# A minibinder against a Burkholderia DUF4304 domain-containing protein

The starting design is a 94-residue minibinder that rests its N-terminal loop and its third and fourth helices against a DUF4304 domain-containing protein from Burkholderia. All structures and binding outcomes here are computed, and none has been measured.

Target: MKSNEFKQGIFASLMERGFLRRGNLMCFSGNGAQIAVGVENGFGQQWFVNVGFCLDRIGIGEITRIEQSHMYFRLDRLFAQHRELIVWAGALDDMEQSRKYEVFLSLLASEVGEELKQFSSEQAIADAYRAGRFREGLITKSARDLISSST

Starting design: SDDDNGNLPGIDLDNMDDKSAAVLKRALQILLKKLKGNEKLKKLIKDMIKAIEKGDEEKVSPQKVRKLLIKIAKYDKAWELFKKANKKAAKELS

Predicted starting complex, target first:
Amino acid sequence: MKSNEFKQGIFASLMERGFLRRGNLMCFSGNGAQIAVGVENGFGQQWFVNVGFCLDRIGIGEITRIEQSHMYFRLDRLFAQHRELIVWAGALDDMEQSRKYEVFLSLLASEVGEELKQFSSEQAIADAYRAGRFREGLITKSARDLISSST
Amino acid sequence: SDDDNGNLPGIDLDNMDDKSAAVLKRALQILLKKLKGNEKLKKLIKDMIKAIEKGDEEKVSPQKVRKLLIKIAKYDKAWELFKKANKKAAKELS
């Protein structure tokens, strides 16, 4: 699979779920937060899915680059039960990649996509934080302080 | 605890004050010694270390640091090594 086909399939799935394109990100705004999803080359032919949260109360407005987010995750670290599948779907030179990508898109169209949209809620982010969901994330101090105090 | 939920001990990603920059520099030095391959990532790490040493506030801004850390986080081995290096650096400089 070519890298543009990897990106286009993911973006089309997210667009069907109500995400809007902003630069090289697919974004969804909800109750107190915005979730952003992008793709990026890692090493060689390995591609990853990036996820970022923006908290409205910290306030930056709309973002176009993932490093502008307040909380950053690689998708496969956010959904650890699907880590192998998500990573394999991005290994564009692997013989099984196209089949794994189709299975990944089915999850993105269902449970993964639905949960991603829930992270457009500040309360849902705070609840997931208390559940230890974000151990593998990169979180700013202001975001941590805000979501840890929202009990 | 200090090592839970995406915490970076000793580094304030909102501010990048002198203490945060010192902890980051030491963590990146430790990472650079242990990292095998990935010459593009090593160059970015070396460039950040040099920027901290020169006091180049534009290159050591919160956004520039976050961009580097996100690039490190894309590699499982590099990310694991960085988290360990960050804990060690924070303890050494506390």

The binder's loop follows the target from Tyr129 to Arg144. Helix 3 crosses target Glu67, Tyr72 and Leu138 and ends near target Glu40 and Phe43. From helix 4, binder Asp76 pairs with target Arg74 and Arg77. The best design so far serves as the template for each set of binder replacements.

## p.Asn5Gly + p.Arg66Lys

Binder Asn5 touches target Tyr129 and Arg144, while binder Arg66 hydrogen-bonds to the target backbone at Glu67 and Ser69. The modeled complex suggests that this pair tightens binding, and it becomes the template. Lys66 keeps those bonds and leans on target Glu67 instead of Thr140, and binder Gln63 gains a bond to target Arg65. Neither replacement can be credited alone.

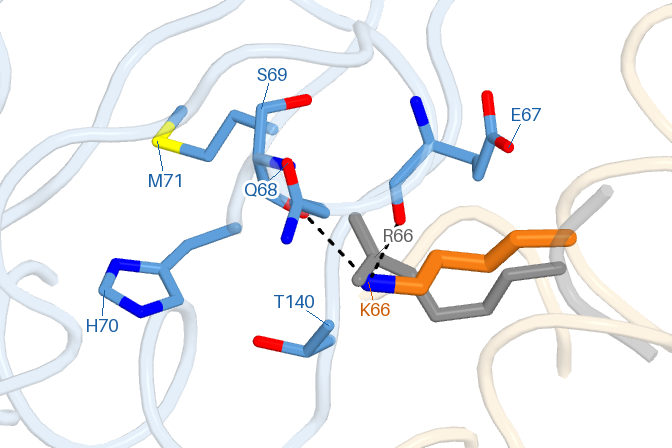
p.Arg66Lys near target Glu67, Ser69 and Thr140, with the old side chain gray, the new one orange and target residues blue. These views use one predicted model apiece and draw its polar contacts as dashes; the description keeps to bonds found in a majority of the models.

## p.Asp3Glu + p.Leu69Ser + p.Asp76Glu

Binder Asp3 has no steady partner, Leu69 touches target Leu138, and Asp76 pairs with target Arg74, Arg77 and Arg83. Under these replacements, predicted affinity goes down sharply. Glu76 loses the bridge to target Arg83, and Ser69 offers target Leu138 less nonpolar surface. Either could contribute.

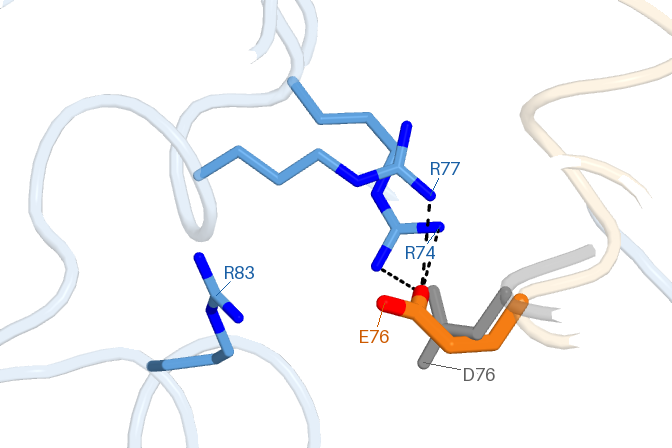
p.Asp76Glu beside target Arg74, Arg77 and Arg83.

## p.Gly6Gln + p.Lys66Phe + p.Ala73Gln

Binder Gly6 grazes target Tyr129 and Arg144, Lys66 bonds to the target backbone, and the Ala73 backbone bonds to target Arg74 and Arg77. In the model, this variant is roughly affinity-neutral and is not kept. Phe66 and Gln73 both reach target Tyr72 and Leu138, perhaps offsetting the lysine's lost hydrogen bonds.

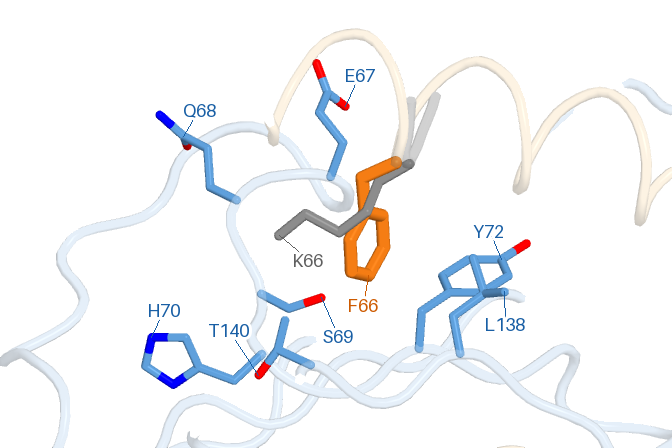
p.Lys66Phe among target Glu67, Tyr72 and Leu138.

## p.Gly5Asn + p.Asn7Gln + p.Lys74Tyr

Binder Gly5 bonds to target Tyr129, Asn7 bonds to target Gly137, and Lys74 forms a salt bridge with target Glu40. These replacements leave a much stronger predicted binder, which becomes the template. Tyr74 hydrogen-bonds to target Glu40 and Asn50 and lies against target Phe48 and Arg74. The restored Asn5 bonds to the target backbone, and Gln7 meets target Arg144. Filling the site by target Phe48 while removing a positive charge near target Arg74 plausibly helps, though the loop changes may too.

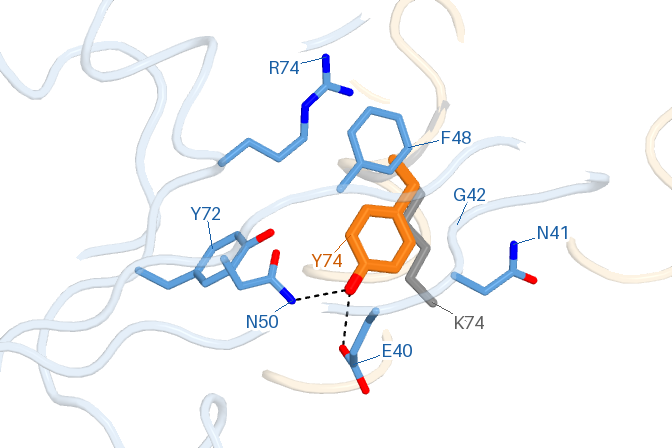
p.Lys74Tyr among target Glu40, Phe48, Asn50 and Arg74.

## p.Leu8Pro + p.Lys67Ile + p.Tyr75Asp

Binder Leu8, Lys67 and Tyr75 touch target Leu138, Glu67 and Phe43, respectively. Predicted binding is up, and all three replacements join the template. Ile67 still meets target Glu67, while Pro8 and Asp75 make only glancing contact. Binder Asn38, Lys40 and Leu41 now gather around target Phe43, suggesting that losing the bulky tyrosine lets the start of helix 2 approach.

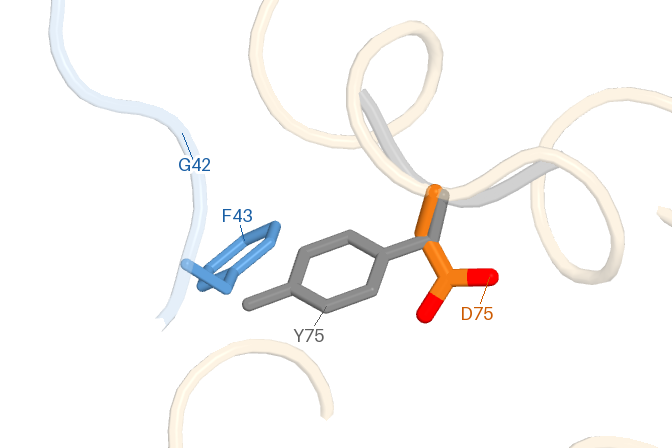
p.Tyr75Asp beside target Gly42 and Phe43.

## p.Lys66Arg + p.Tyr74Phe

Binder Lys66 contacts target Glu67 and Ser69, and Tyr74 bonds to target Glu40 and Asn50. The modeled complex suggests little change in binding, so the template stays. Arg66 still engages target Glu67. Phe74 loses the hydroxyl's bonds but keeps its ring against target Gly42, Phe43 and Phe48. The hydroxyl seems dispensable, although a new salt bridge from binder Lys71 to target Glu40 may compensate.

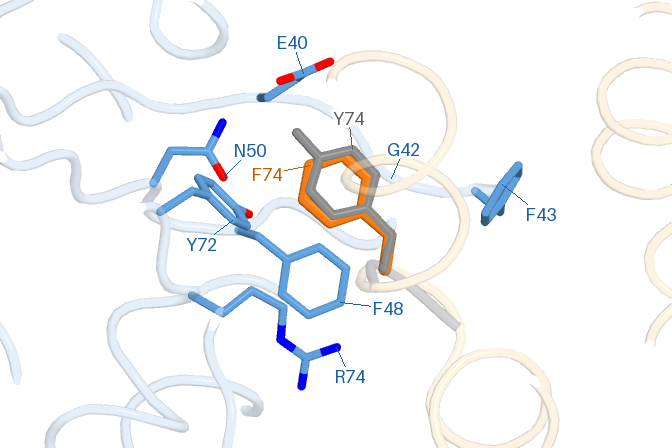
p.Tyr74Phe among target Glu40, Phe43, Phe48 and Asn50.

## p.Asn5Lys + p.Gln7Tyr + p.Asp18Glu

Binder Asn5 contacts target Tyr129, Gln7 lies against target Ile139 and Arg144, and Asp18 has no lasting contact. Under these replacements, computed affinity holds about steady, and the template is retained. Lys5 still touches target Tyr129 and Tyr7 still touches target Arg144, which suggests a tolerant loop.

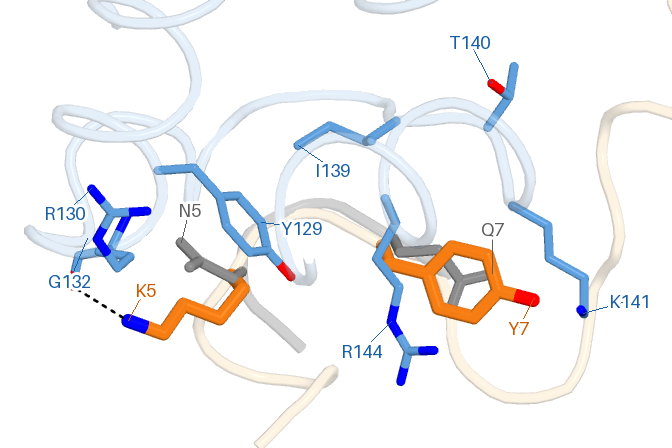
p.Asn5Lys + p.Gln7Tyr near target Tyr129, Arg130 and Arg144.

## p.Leu41Val + p.Tyr74Arg + p.Asp75Gln

Binder Leu41 and Tyr74 both rest on target Phe43, which Asp75 only brushes. This variant is predicted to be strongly affinity-reducing. The new arginine pairs with target Glu40, but binder positions 38, 40, 41 and 74 all release target Phe43. The salt bridge probably cannot repay that lost packing.

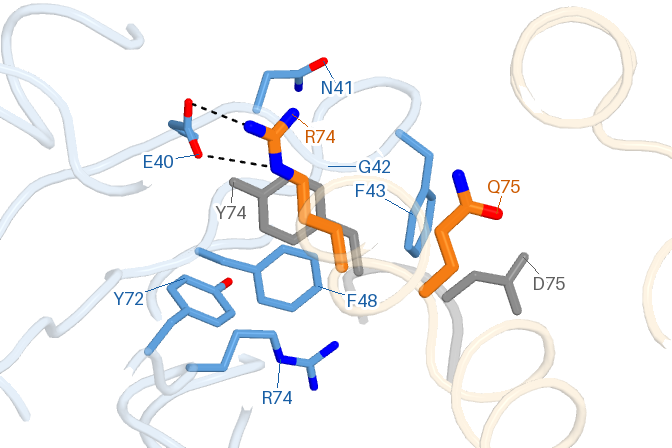
p.Tyr74Arg + p.Asp75Gln near target Glu40, Phe43 and Arg74.

## p.Ile67Phe + p.Asp76Tyr + p.Trp79Tyr

Binder Ile67 touches target Glu67, Asp76 pairs with target Arg74 and Arg77, and Trp79 spans target Arg77, Glu136 and Gly137. These replacements leave a much weaker binder in the model. Phe67 keeps its partner, but Tyr76 forms no salt bridges and Tyr79 retains only target Arg77. Loss of helix 4's charge pairing and packing is the likely cause.

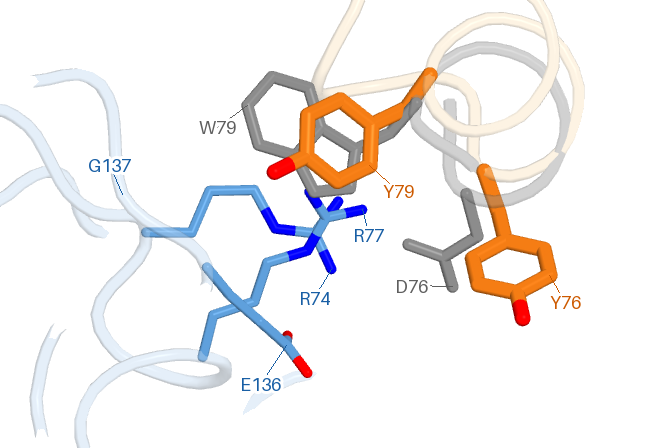
p.Asp76Tyr + p.Trp79Tyr beside target Arg74, Arg77, Glu136 and Gly137.

## p.Ile70Val + p.Tyr74Lys + p.Trp79Arg

Binder Ile70 sits on target Glu67 and Tyr72, Tyr74 on target Phe43 and Phe48, and Trp79 on target Arg77 and Glu136. Predicted binding is far down. The binder cannot be placed reliably, so contacts offer no explanation. Trading aromatic rings for positive charges near the target's arginines is one possible cause.

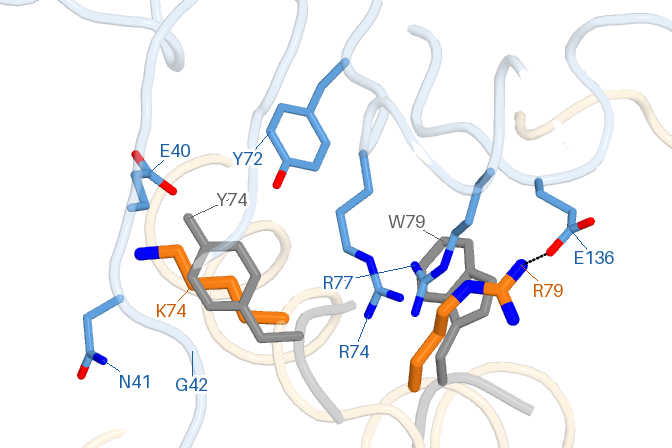
p.Tyr74Lys + p.Trp79Arg with target Glu40, Arg74, Arg77 and Glu136.

## p.Lys40Arg + p.Ile70Leu

Binder Lys40 touches target Phe43, and Ile70 touches target Glu67 and Tyr72. The modeled complex suggests that this pair loosens binding. Both new side chains keep the same partners, so the contacts do not explain the loss.

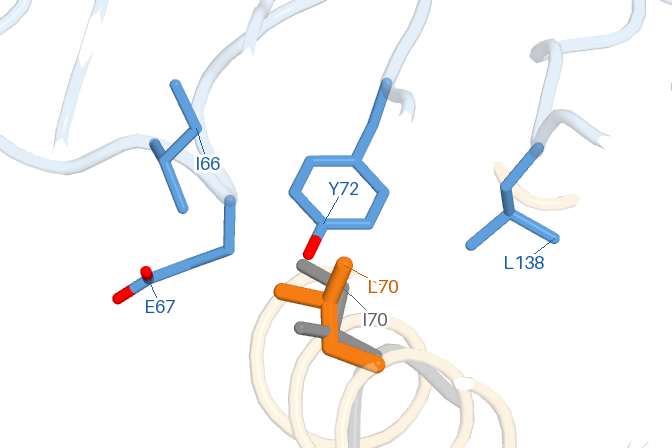
p.Ile70Leu among target Ile66, Glu67, Tyr72 and Leu138.

## p.Asn5Gly + p.Tyr74Gln

Binder Asn5 bonds to the backbone of target Tyr129, and Tyr74 covers target Gly42, Phe43 and Phe48. Under this pair, expected affinity holds roughly steady, and the template stands. Gly5 makes only faint contact. Gln74 covers the tyrosine's patch and bonds to target Tyr72, while binder Lys71 gains bonds to the target backbone. An uncharged side chain with enough reach may therefore substitute for a ring.

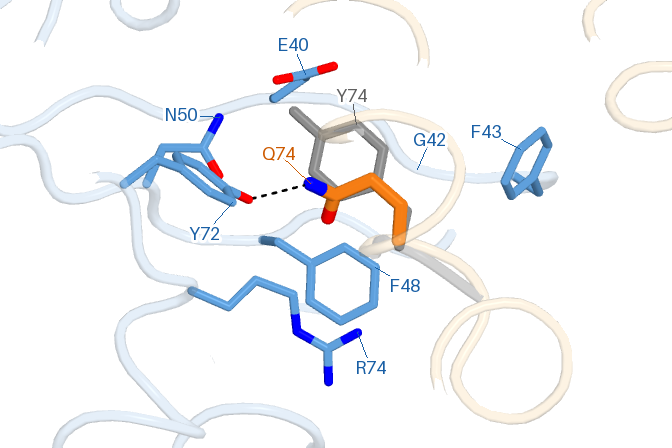
p.Tyr74Gln among target Gly42, Phe43, Phe48 and Tyr72.

## p.Asn5Lys + p.Gln7Leu + p.Ile70Arg

Binder Asn5 meets target Tyr129, Gln7 meets target Ile139 and Arg144, and Ile70 meets target Glu67 and Tyr72. The variant is computed to be about affinity-neutral and is set aside. Leu7 pairs backbone to backbone with target Gly137 and Ile139. Arg70 stays against target Tyr72 and forms salt bridges with target Glu40 and Glu67, which may accommodate its charge.

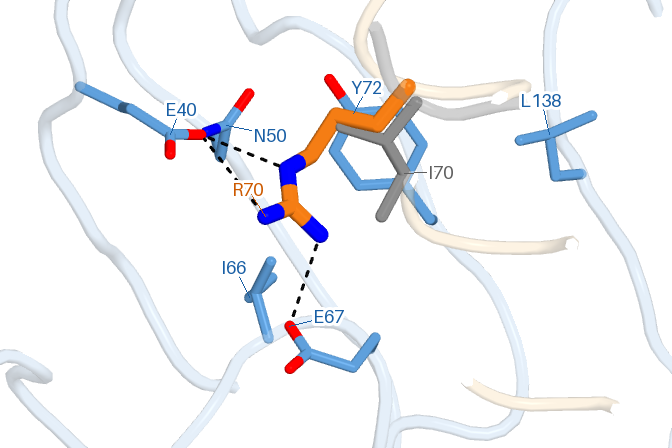
p.Ile70Arg among target Glu40, Ile66, Glu67 and Tyr72.

## p.Asn5Gly + p.Gln7Tyr + p.Lys66Met

Binder Asn5 and Gln7 lie along target Tyr129, Ile139 and Arg144, and Lys66 contacts target Glu67 and Ser69. These replacements leave a comparable predicted binder, so the template is unchanged. The backbone bond to target Ile139 passes from binder Gly6 to Tyr7, and Met66 trades target Ser69 for Leu138. Gains and losses appear to cancel.

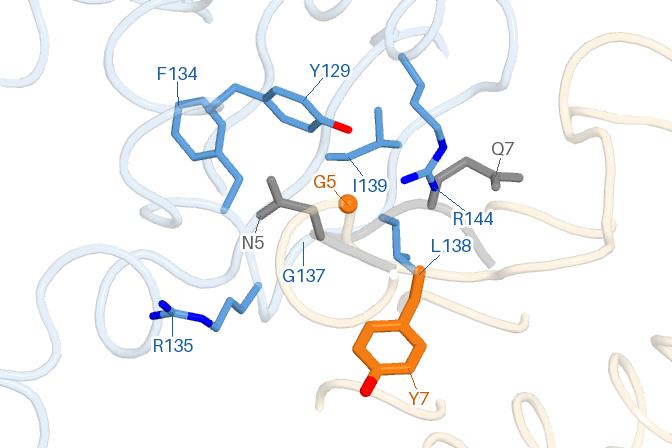
p.Asn5Gly + p.Gln7Tyr near target Tyr129, Gly137, Ile139 and Arg144.

## p.Asn5His + p.Lys66Tyr + p.Lys71Arg

Binder Asn5 and Lys66 bond to the target backbone at Tyr129 and Ser69, respectively, and Lys71 skims target Phe43. Modeled binding is essentially flat, and the template remains. His5 adds target Arg135, Tyr66 adds target Tyr72 and Leu138, and Arg71 stays marginal. Why the extra contacts bring no gain is unclear.

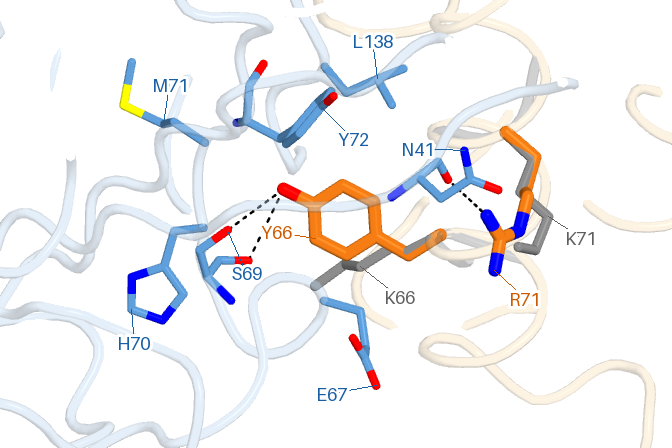
p.Lys66Tyr + p.Lys71Arg near target Asn41, Ser69, Tyr72 and Leu138.

## p.Leu13Asp + p.Asp75Glu + p.Lys83Glu

Binder Leu13 touches target Thr140, Asp75 brushes target Phe43 and Arg74, and Lys83 pairs with target Glu136. The modeled complex suggests that this set loosens binding. Asp13 gains a bond to target Ser142, but the salt bridge disappears and the binder's loop loses contacts with target Tyr129 and Ile139. Both the charge reversal and the disturbed loop may matter.

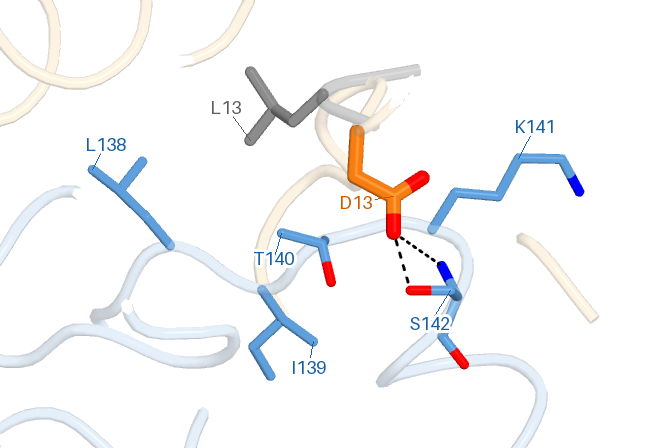
p.Leu13Asp beside target Thr140, Lys141 and Ser142.

## p.Asn5His + p.Asp14Glu + p.Lys40Leu

Binder Asn5 contacts target Tyr129, Asp14 bonds to target Lys141 and Ser142, and Lys40 lies on target Phe43. Under these replacements, predicted affinity holds about steady, and they are not adopted. His5, Glu14 and Leu40 still reach target Tyr129, Ser142 and Phe43, respectively. Binder position 40 seems to supply nonpolar surface more than charge.

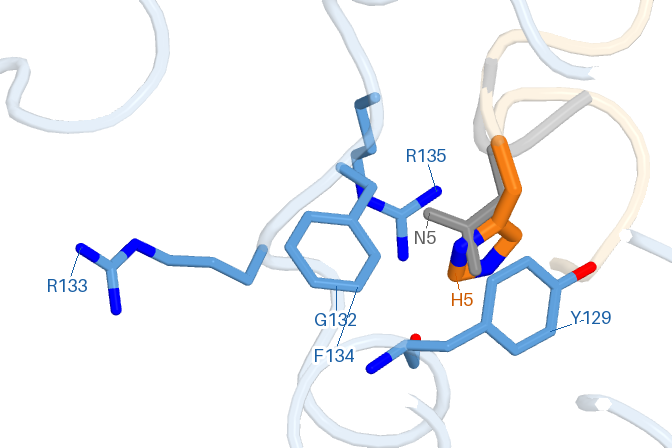
p.Asn5His near target Tyr129, Gly132 and Arg135.

## The final design

The best design carries p.Asn7Gln + p.Leu8Pro + p.Arg66Lys + p.Lys67Ile + p.Lys74Tyr + p.Tyr75Asp. It is predicted to bind far better than the start, with a confidently modeled interface.

Final design: SDDDNGQPPGIDLDNMDDKSAAVLKRALQILLKKLKGNEKLKKLIKDMIKAIEKGDEEKVSPQKVKILLIKIAYDDKAWELFKKANKKAAKELS

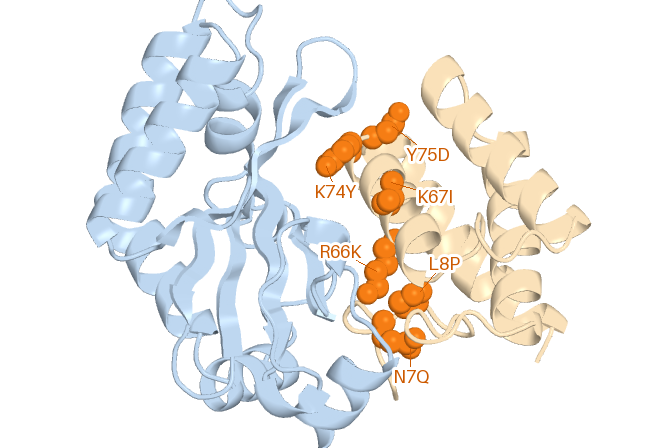
The final complex, with the target pale blue, the binder pale orange and side chains that differ from the start as orange spheres.

## What this target wants from a binder

Because replacements always come in groups, preferences at single positions are inferences. The predictions favor an uncharged side chain at binder position 74 that covers target Gly42, Phe43 and Phe48. Tyrosine, phenylalanine and glutamine all serve. They also favor enclosing target Phe43 with binder Asn38, Leu41 and lysine or leucine at 40, alongside a small Asp75.

On helix 4, the predictions favor Asp76 facing target Arg74 and Arg77, Trp79 spanning target Arg77 and Glu136, and Lys83 opposite target Glu136. On helix 3, Leu69 and Ile70 are the safer choices, although arginine is tolerated at 70. Binder positions 5, 7 and 66 accept varied side chains, and extra contacts there need not improve predicted binding.

The models argue against positive charge at binder positions 74 and 79, replacing Asp76, shrinking Leu41, Leu69 or Trp79, and placing acids at both 13 and 83.